User: What surface of Nrp, from Lacticaseibacillus, does this 94-residue minibinder cover?

Target, possibly one domain of the protein: MIKLYTSGSSKSSREARAWLEANGLPFQEISLSKQGISKEQILELLARSEDGVDSLVSRRSKAFQALDIDFDALSLKQAVDLLAEKPAILRRPIIVDERRLLFGFNQDSVRVFLPREVRRQKLWTALLNTSSV

Starting binder: SLVEMLRALLAEFKKEYAMFVEEMAELMRQVEKNIRLARQFVPDDSPPLQFLFAEREGIKADTEAEAPQYAELGEAMRRRLREAEEEEARRRRQ

Co-folded model of the target and the binder:
Amino acid sequence: MIKLYTSGSSKSSREARAWLEANGLPFQEISLSKQGISKEQILELLARSEDGVDSLVSRRSKAFQALDIDFDALSLKQAVDLLAEKPAILRRPIIVDERRLLFGFNQDSVRVFLPREVRRQKLWTALLNTSSV
Amino acid sequence: SLVEMLRALLAEFKKEYAMFVEEMAELMRQVEKNIRLARQFVPDDSPPLQFLFAEREGIKADTEAEAPQYAELGEAMRRRLREAEEEEARRRRQ
């Protein structure tokens, strides 16, 4: 099951939602501002992340800069606790399933959520159509 | 033109192949990370680590099974493009 973590009605959140809907991909949307995020959910994100807890954080956001902390000095537990307490510092939107994690919306990157067989078949169809003339 | 269309299609294929490579690499990085973490708590013959080792072998198997399908598609596209380029070149000599 794909989870889409959003904050408000940002353009990238709307684009991600629309792309998932257009491709018929079932998903659960989670509003960070209305529903928050649990420590369990953060640990699920960590299990899919490449660079650990640091990869989850938007250091350029006003919410993060307002904390005025040395995030790199935090233990893993402290970082997870902070993210659950202040989800506004997370990178957004987040698109995640059992194996993959993406931040933001990019049409080239988001295609990983389509089965590779489907993506190959679309290319085969396009190629074979060049022979129909 | 047909040549331009086929060049664009081959470019899309190259993006898809790069995506396949990165998808498999990311899955491998994740399972290796999870193995490193689990080894801090349990021995290699434990059920959690045996599950992760099997996942790692599954990723390798999926890569081996799918790579020929990309190779077949890529070769078909390159062949079609060569045919279209030869046809265009022949028309220009006439």

Advisor: Its two helices cover a helical stretch of Nrp. The target's Arg111, Arg116, Arg119 and Arg120 form a positive patch facing binder glutamates, while its Leu123, Trp124 and Leu127 offer a nonpolar surface. Structures and outcomes alike are computed, each effect being judged from a predicted interface without lab measurement.

User: With the start as the current lead, what does the replacement E16D in helix 1 do?

Advisor: The mutant ranks about the same. The binder's Glu16 forms salt bridges with the target's Arg111 and Arg119. The shorter aspartate keeps only the first but still rests against Arg119 and Leu123, which seems sufficient. Mutants that merely tie are not carried forward.

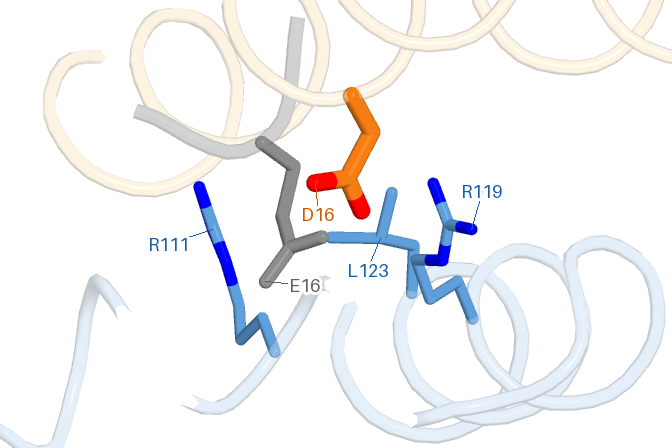
E16D beside the target's Arg111, Arg119 and Leu123, with the old side chain gray, the new one orange and target residues blue. The close-ups each come from a single predicted structure, whose polar contacts are dashed; a bond that most other predictions lack is treated as absent in the text.

User: And F13I, one turn earlier?

Advisor: The ranking holds steady. Isoleucine meets the target's Leu123 as phenylalanine does, so this nonpolar contact apparently needs no aromatic ring.

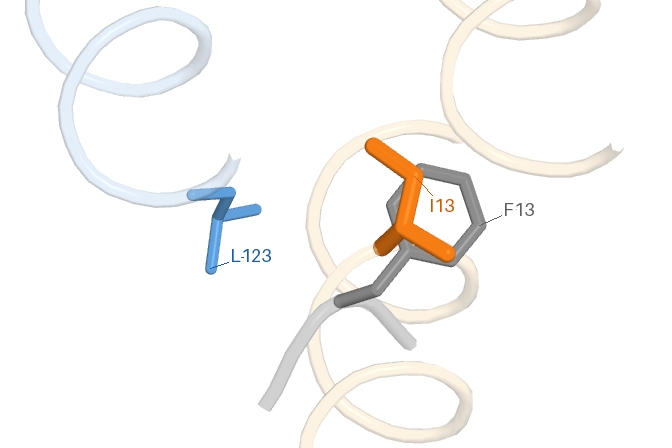
F13I next to the target's Leu123.

User: What about E23Q in helix 1 with E55D in helix 2?

Advisor: They leave the ranking essentially unchanged. The binder's Glu23 pairs with the target's Arg116 and Arg119, whereas neutral glutamine offers only a hydrogen bond to Arg116. Neither acid at binder position 55 has a steady target contact.

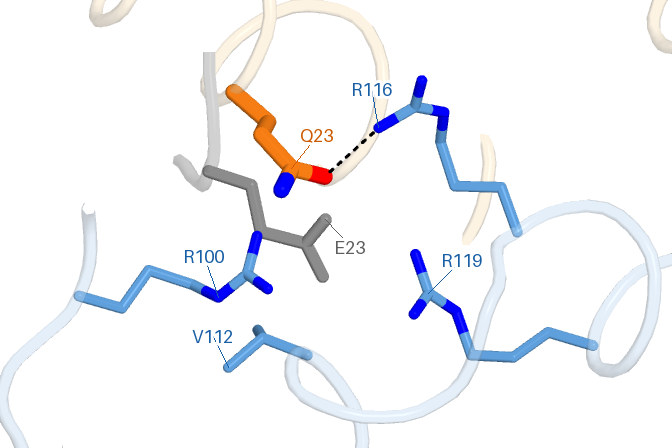
E23Q among the target's Arg100, Val112, Arg116 and Arg119.

User: How does Y70F in helix 2 fare?

Advisor: About level with the current lead. Removing the hydroxyl costs a hydrogen bond to the target's Arg120, but the ring still lies against that arginine, suggesting the bond is dispensable.

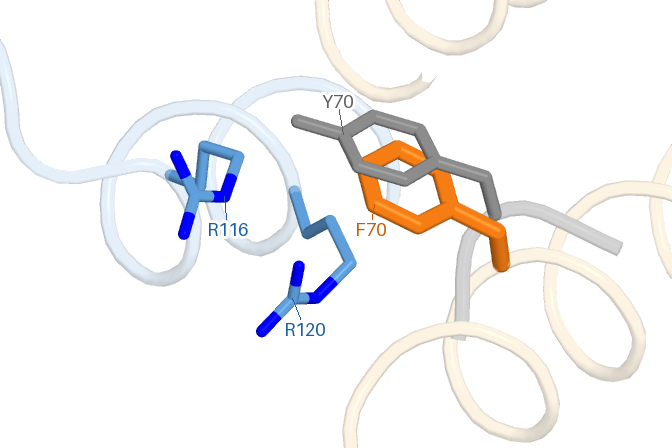
Y70F with the target's Arg116 and Arg120.

User: What happens with L73N and A76L, both in helix 2?

Advisor: This mutant ranks worse. The binder's Leu73 sits against the target's Leu123 and Trp124, and asparagine keeps only Trp124. The larger binder Leu76 adds the target's Leu127 to its Trp124 contact, while the binder's Glu72 loses Trp124. A polar amide may suit this greasy patch poorly, or the added bulk may crowd it; neither replacement is tested alone.

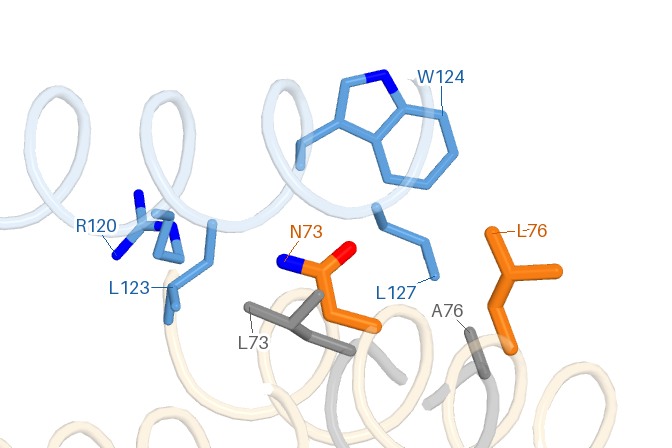
L73N and A76L facing the target's Arg120, Leu123, Trp124 and Leu127.

User: And E16Q together with E23F?

Advisor: It ranks far worse. The mutant cannot be placed reliably on Nrp, so its contacts are unknown. The two binder glutamates together engage the target's Arg111, Arg116 and Arg119. Since glutamine is tolerated at binder position 23, the cause could be the lost charge at 16, the loss of both charges, or the bulky phenylalanine.

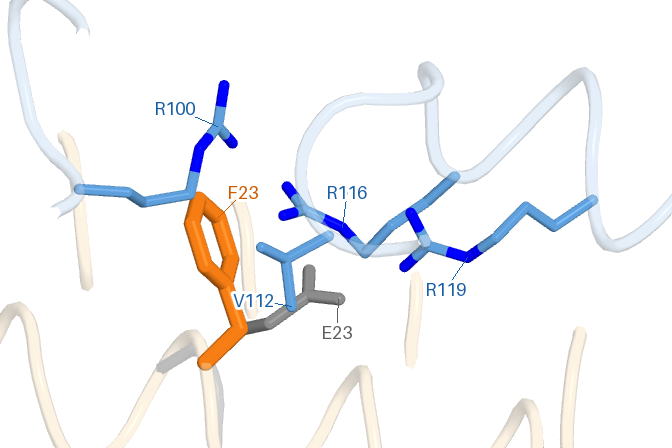
E23F, with the mutant laid onto the earlier design's pose, near the target's Arg100, Val112, Arg116 and Arg119.

User: What do K15Q and L73F do, one in each helix?

Advisor: They make little difference to the ranking. The binder's Lys15 only grazes the target's Asp108 and Arg111, while glutamine hydrogen-bonds to Arg111. The binder's Phe73 keeps the target's Leu123 and Trp124 and adds Leu127, although binder Met77 loses Leu123. A larger nonpolar residue appears acceptable here.

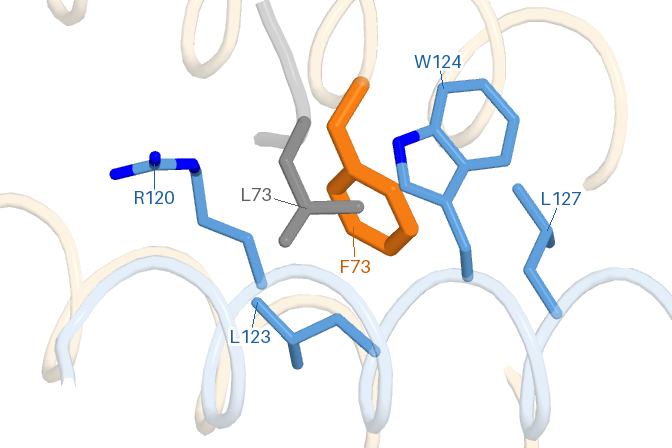
L73F beside the target's Arg120, Leu123, Trp124 and Leu127.

User: How about F20S with E72P?

Advisor: The result is roughly a tie. The binder's Phe20 lies against the target's Arg116, and its Glu72 against Trp124; both contacts nearly vanish. Proline also tends to disturb helices, so the contacts do not explain this tolerance.

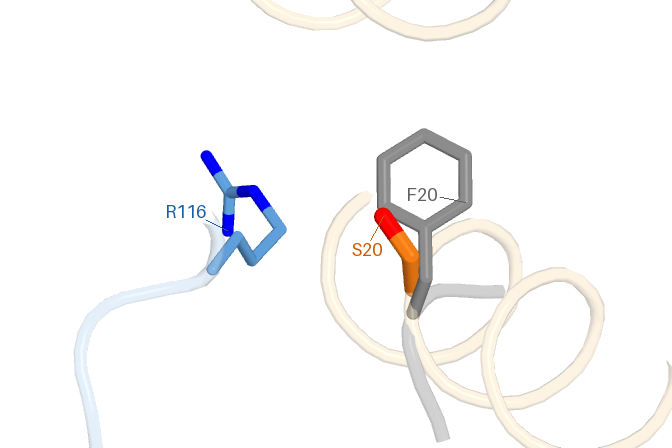
F20S next to the target's Arg116.

User: What about M19W in helix 1?

Advisor: It ranks much like the current lead. Methionine touches the target's Val112, and tryptophan leans on Arg111 instead, apparently an even trade.

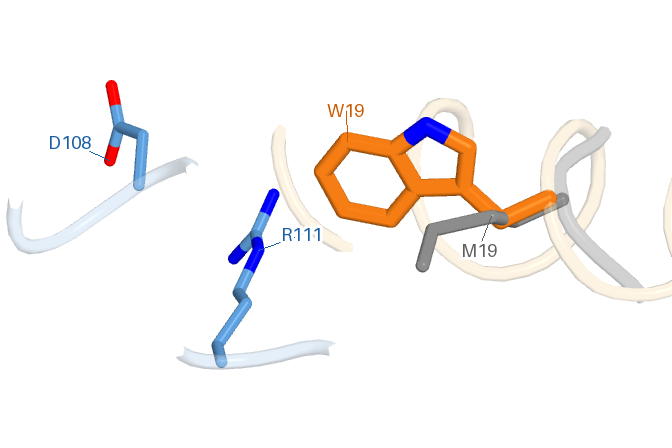
M19W, with the old binder laid onto the new pose, near the target's Asp108 and Arg111.

User: And F20V?

Advisor: There is no real change in rank. The smaller valine still reaches the target's Arg116. Elsewhere, the binder's Glu23 gains contact with the target's Arg100, perhaps offsetting salt bridges lost by binder Glu12 and Glu66.

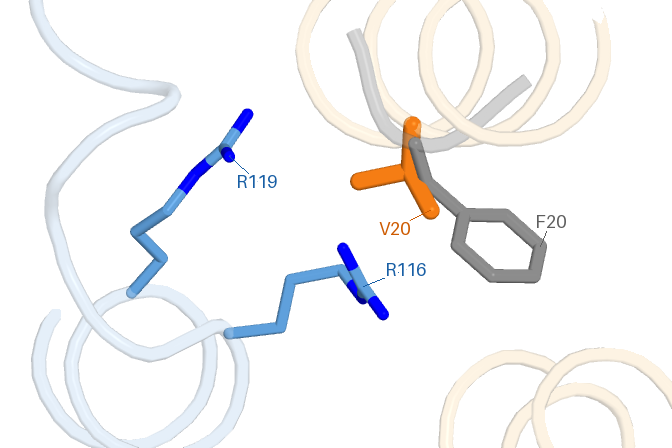
F20V with the target's Arg116 and Arg119.

User: What comes of L6M and L27E, far apart on helix 1?

Advisor: This mutant ranks better and becomes the current lead. The binder's Met6 keeps leucine's contact with the target's Thr130 and adds Leu127. Where binder Leu27 only brushes the target's Arg99, in a loop, glutamate forms a salt bridge. Both the longer nonpolar reach and the matched charge could help, and their shares cannot be separated.

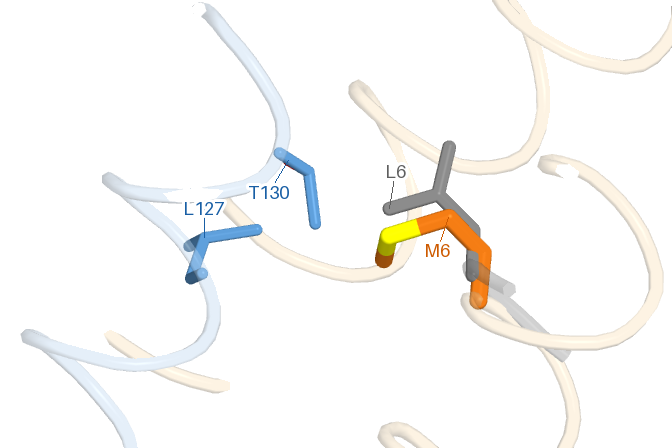
L6M beside the target's Leu127 and Thr130.

User: On that background, what does Y70D do?

Advisor: It ranks far worse. Aspartate forms salt bridges with the target's Arg116 and Arg120, but the ring's packing against Arg120 disappears, and the binder's Glu23 loses its bridge to Arg116. Given that phenylalanine is tolerated, the ring probably matters more than another charge, and aspartate may compete with neighbouring acids.

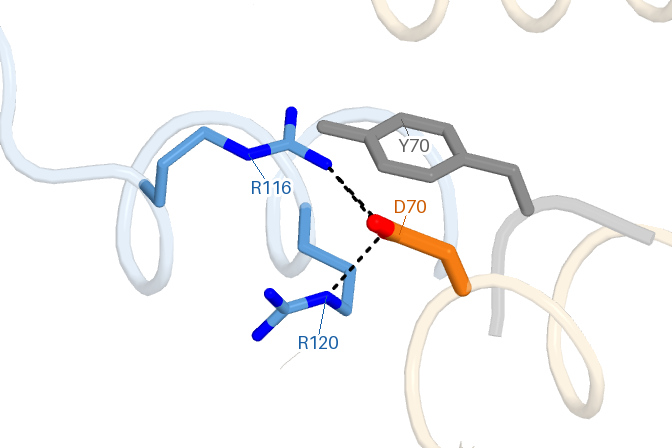
Y70D facing the target's Arg116 and Arg120.

User: And F13M with R80W?

Advisor: The ranking barely moves. Methionine preserves the contact with the target's Leu123. In helix 2, the binder's Trp80 gives up arginine's hydrogen bonds to the target's Thr130, but retains Leu127 and adds Ser131, so packing may compensate.

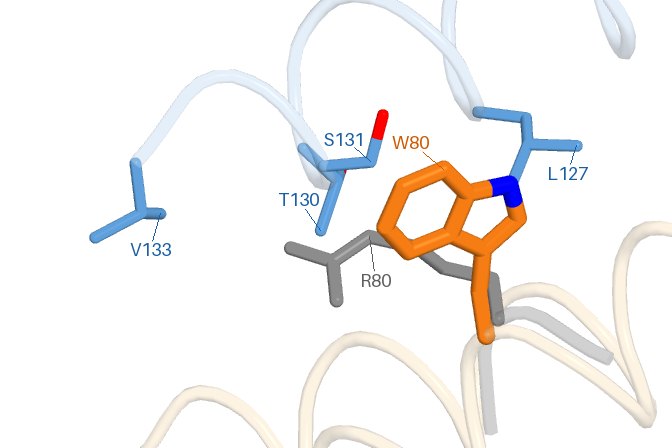
R80W among the target's Leu127, Thr130, Ser131 and Val133.

User: What about the charge reversal E26R in helix 1?

Advisor: It ranks far better and takes over as the current lead. The binder's Glu26 has no lasting target contact, whereas arginine hydrogen-bonds to the backbone of the target's Arg48 and Arg99. The binder's Arg29 also gains a salt bridge with the target's Glu50. A long hydrogen-bond donor seems to anchor this edge, and removing an acid near Glu50 may ease repulsion.

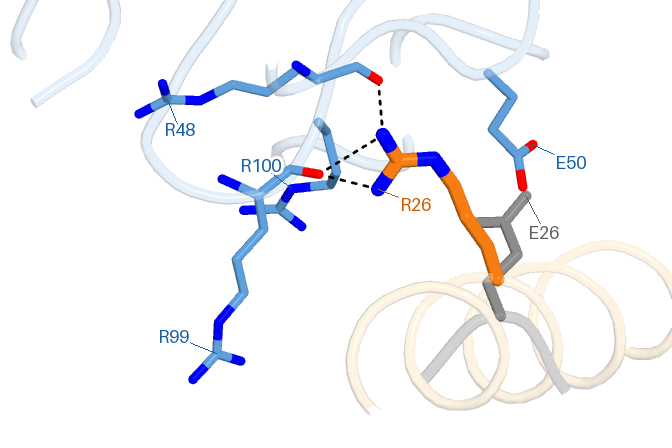
E26R with the target's Arg48, Glu50, Arg99 and Arg100.

User: How does Q69W in helix 2 compare?

Advisor: Worse, so it is dropped. Tryptophan still touches the target's Arg120 but loses glutamine's hydrogen bond to it, and the binder's Tyr70 loses its own as well. That arginine may need a polar partner at one of these positions.

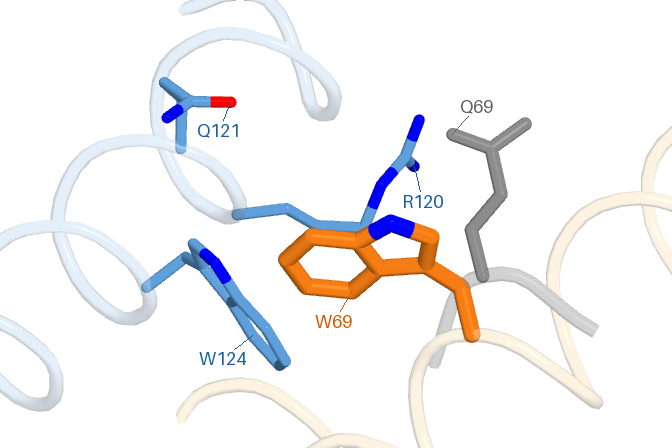
Q69W near the target's Arg120, Gln121 and Trp124.

User: And F20Q combined with Y70Q?

Advisor: The pair ranks worse than the current lead. The binder's Gln20 stays against the target's Arg116, but its Gln70 hardly reaches Arg120. Binder Glu66 also loses its bridge to Arg116, and binder Gln69 its hydrogen bond to Arg120. Earlier mutants point to the missing ring at 70 as the likelier cause, though this pair does not isolate it.

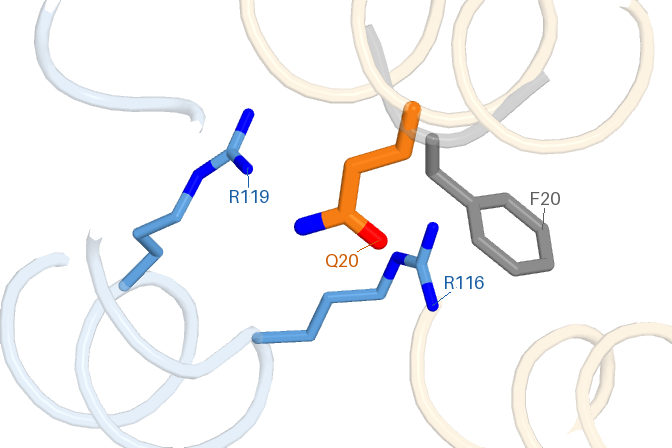
F20Q beside the target's Arg116 and Arg119.

User: What about F20Y alone?

Advisor: It comes out about even. Either ring rests on the target's Arg116, and the hydroxyl finds no new partner.

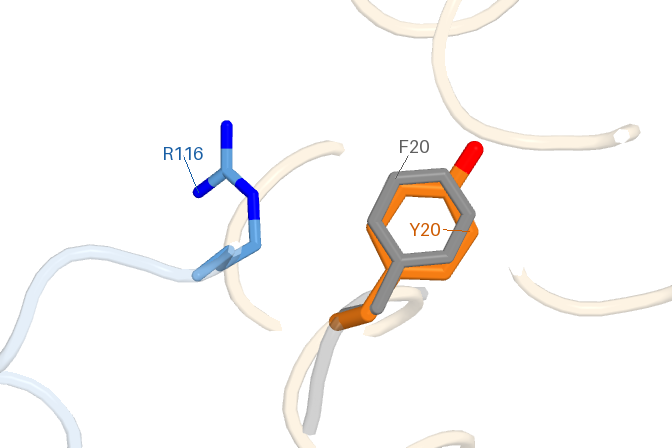
F20Y next to the target's Arg116.

User: And M5Y, near the start of helix 1?

Advisor: The mutant ranks about the same. Tyrosine settles against the target's Thr130, which methionine only skims, but the binder's Met6 loses that contact. One neighbour seems simply to stand in for the other.

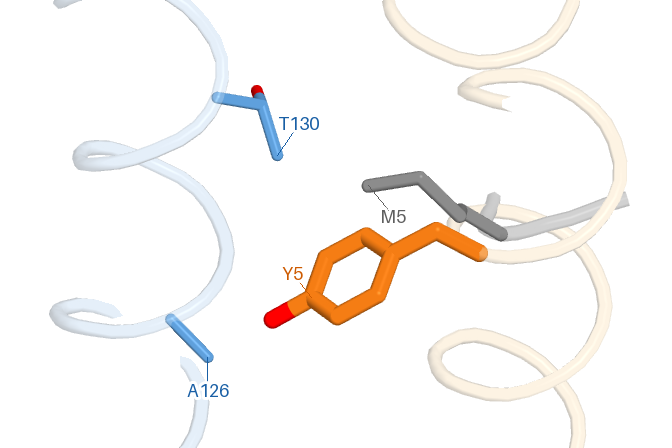
M5Y with the target's Ala126 and Thr130.

User: What does Q30V do, further along that helix?

Advisor: It ranks better, making it the current lead. Glutamine scarcely meets the target's Ala47, while valine nestles against Arg48 and Glu50, plausibly along their nonpolar stems. The binder's Arg26 and Glu27 also gain packing against the target's Glu50 and Arg99, respectively, suggesting that a compact side chain lets this region sit closer.

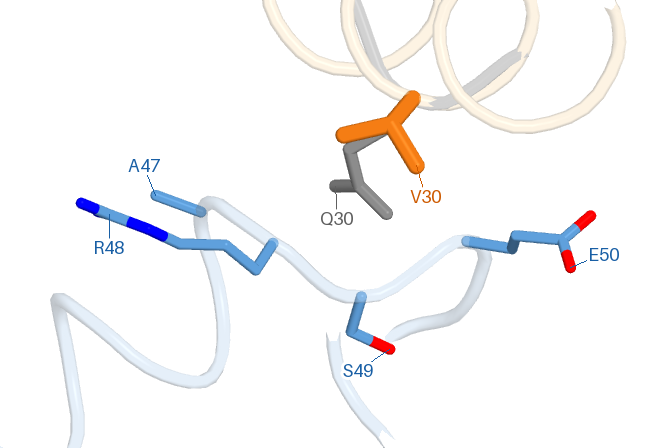
Q30V, with the old binder laid onto the new pose, near the target's Ala47, Arg48, Ser49 and Glu50.

User: Which design is best overall?

Advisor: The one carrying L6M, L27E, E26R and Q30V. It ranks far better than the start and its interface is predicted with confidence, although real binding is unknown.

Final binder: SLVEMMRALLAEFKKEYAMFVEEMAREMRVVEKNIRLARQFVPDDSPPLQFLFAEREGIKADTEAEAPQYAELGEAMRRRLREAEEEEARRRRQ

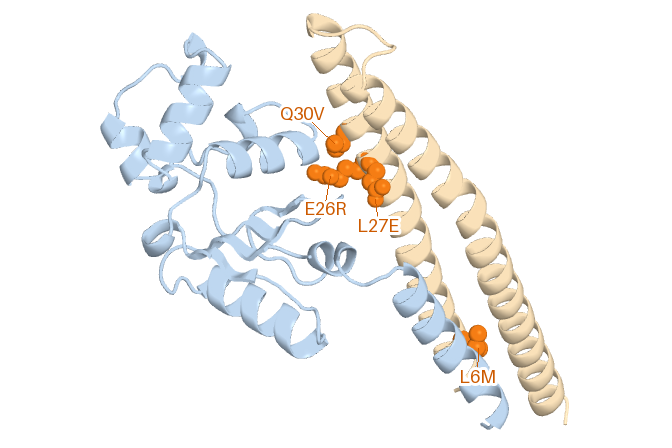
The whole final complex, with the target pale blue, the binder pale orange and side chains that differ from the start as orange spheres.

User: What does this target want from a binder?

Advisor: The predictions favor matching three surfaces. At the target's arginine patch, they favor acids at binder positions 16, 23 and 66, with a hydrogen-bonding residue at 69 and an aromatic ring at 70 against the target's Arg120. Over the target's Leu123, Trp124 and Leu127, they favor nonpolar side chains at binder positions 6, 9, 13, 73 and 77, with some freedom of shape at 13 and 73. Toward the target's Arg48, Glu50 and Arg99, they favor arginine at binder position 26 and compact valine at 30, probably helped by glutamate at 27.

Binder position 20 appears forgiving. The changes to avoid, by these predictions, are swapping the ring at 70 for a small polar residue, placing tryptophan at 69, combining a polar 73 with a larger 76, and pairing a neutral 16 with a bulky nonpolar 23. Even beside so many arginines, an extra salt bridge is not favored when it costs the aromatic packing at 70.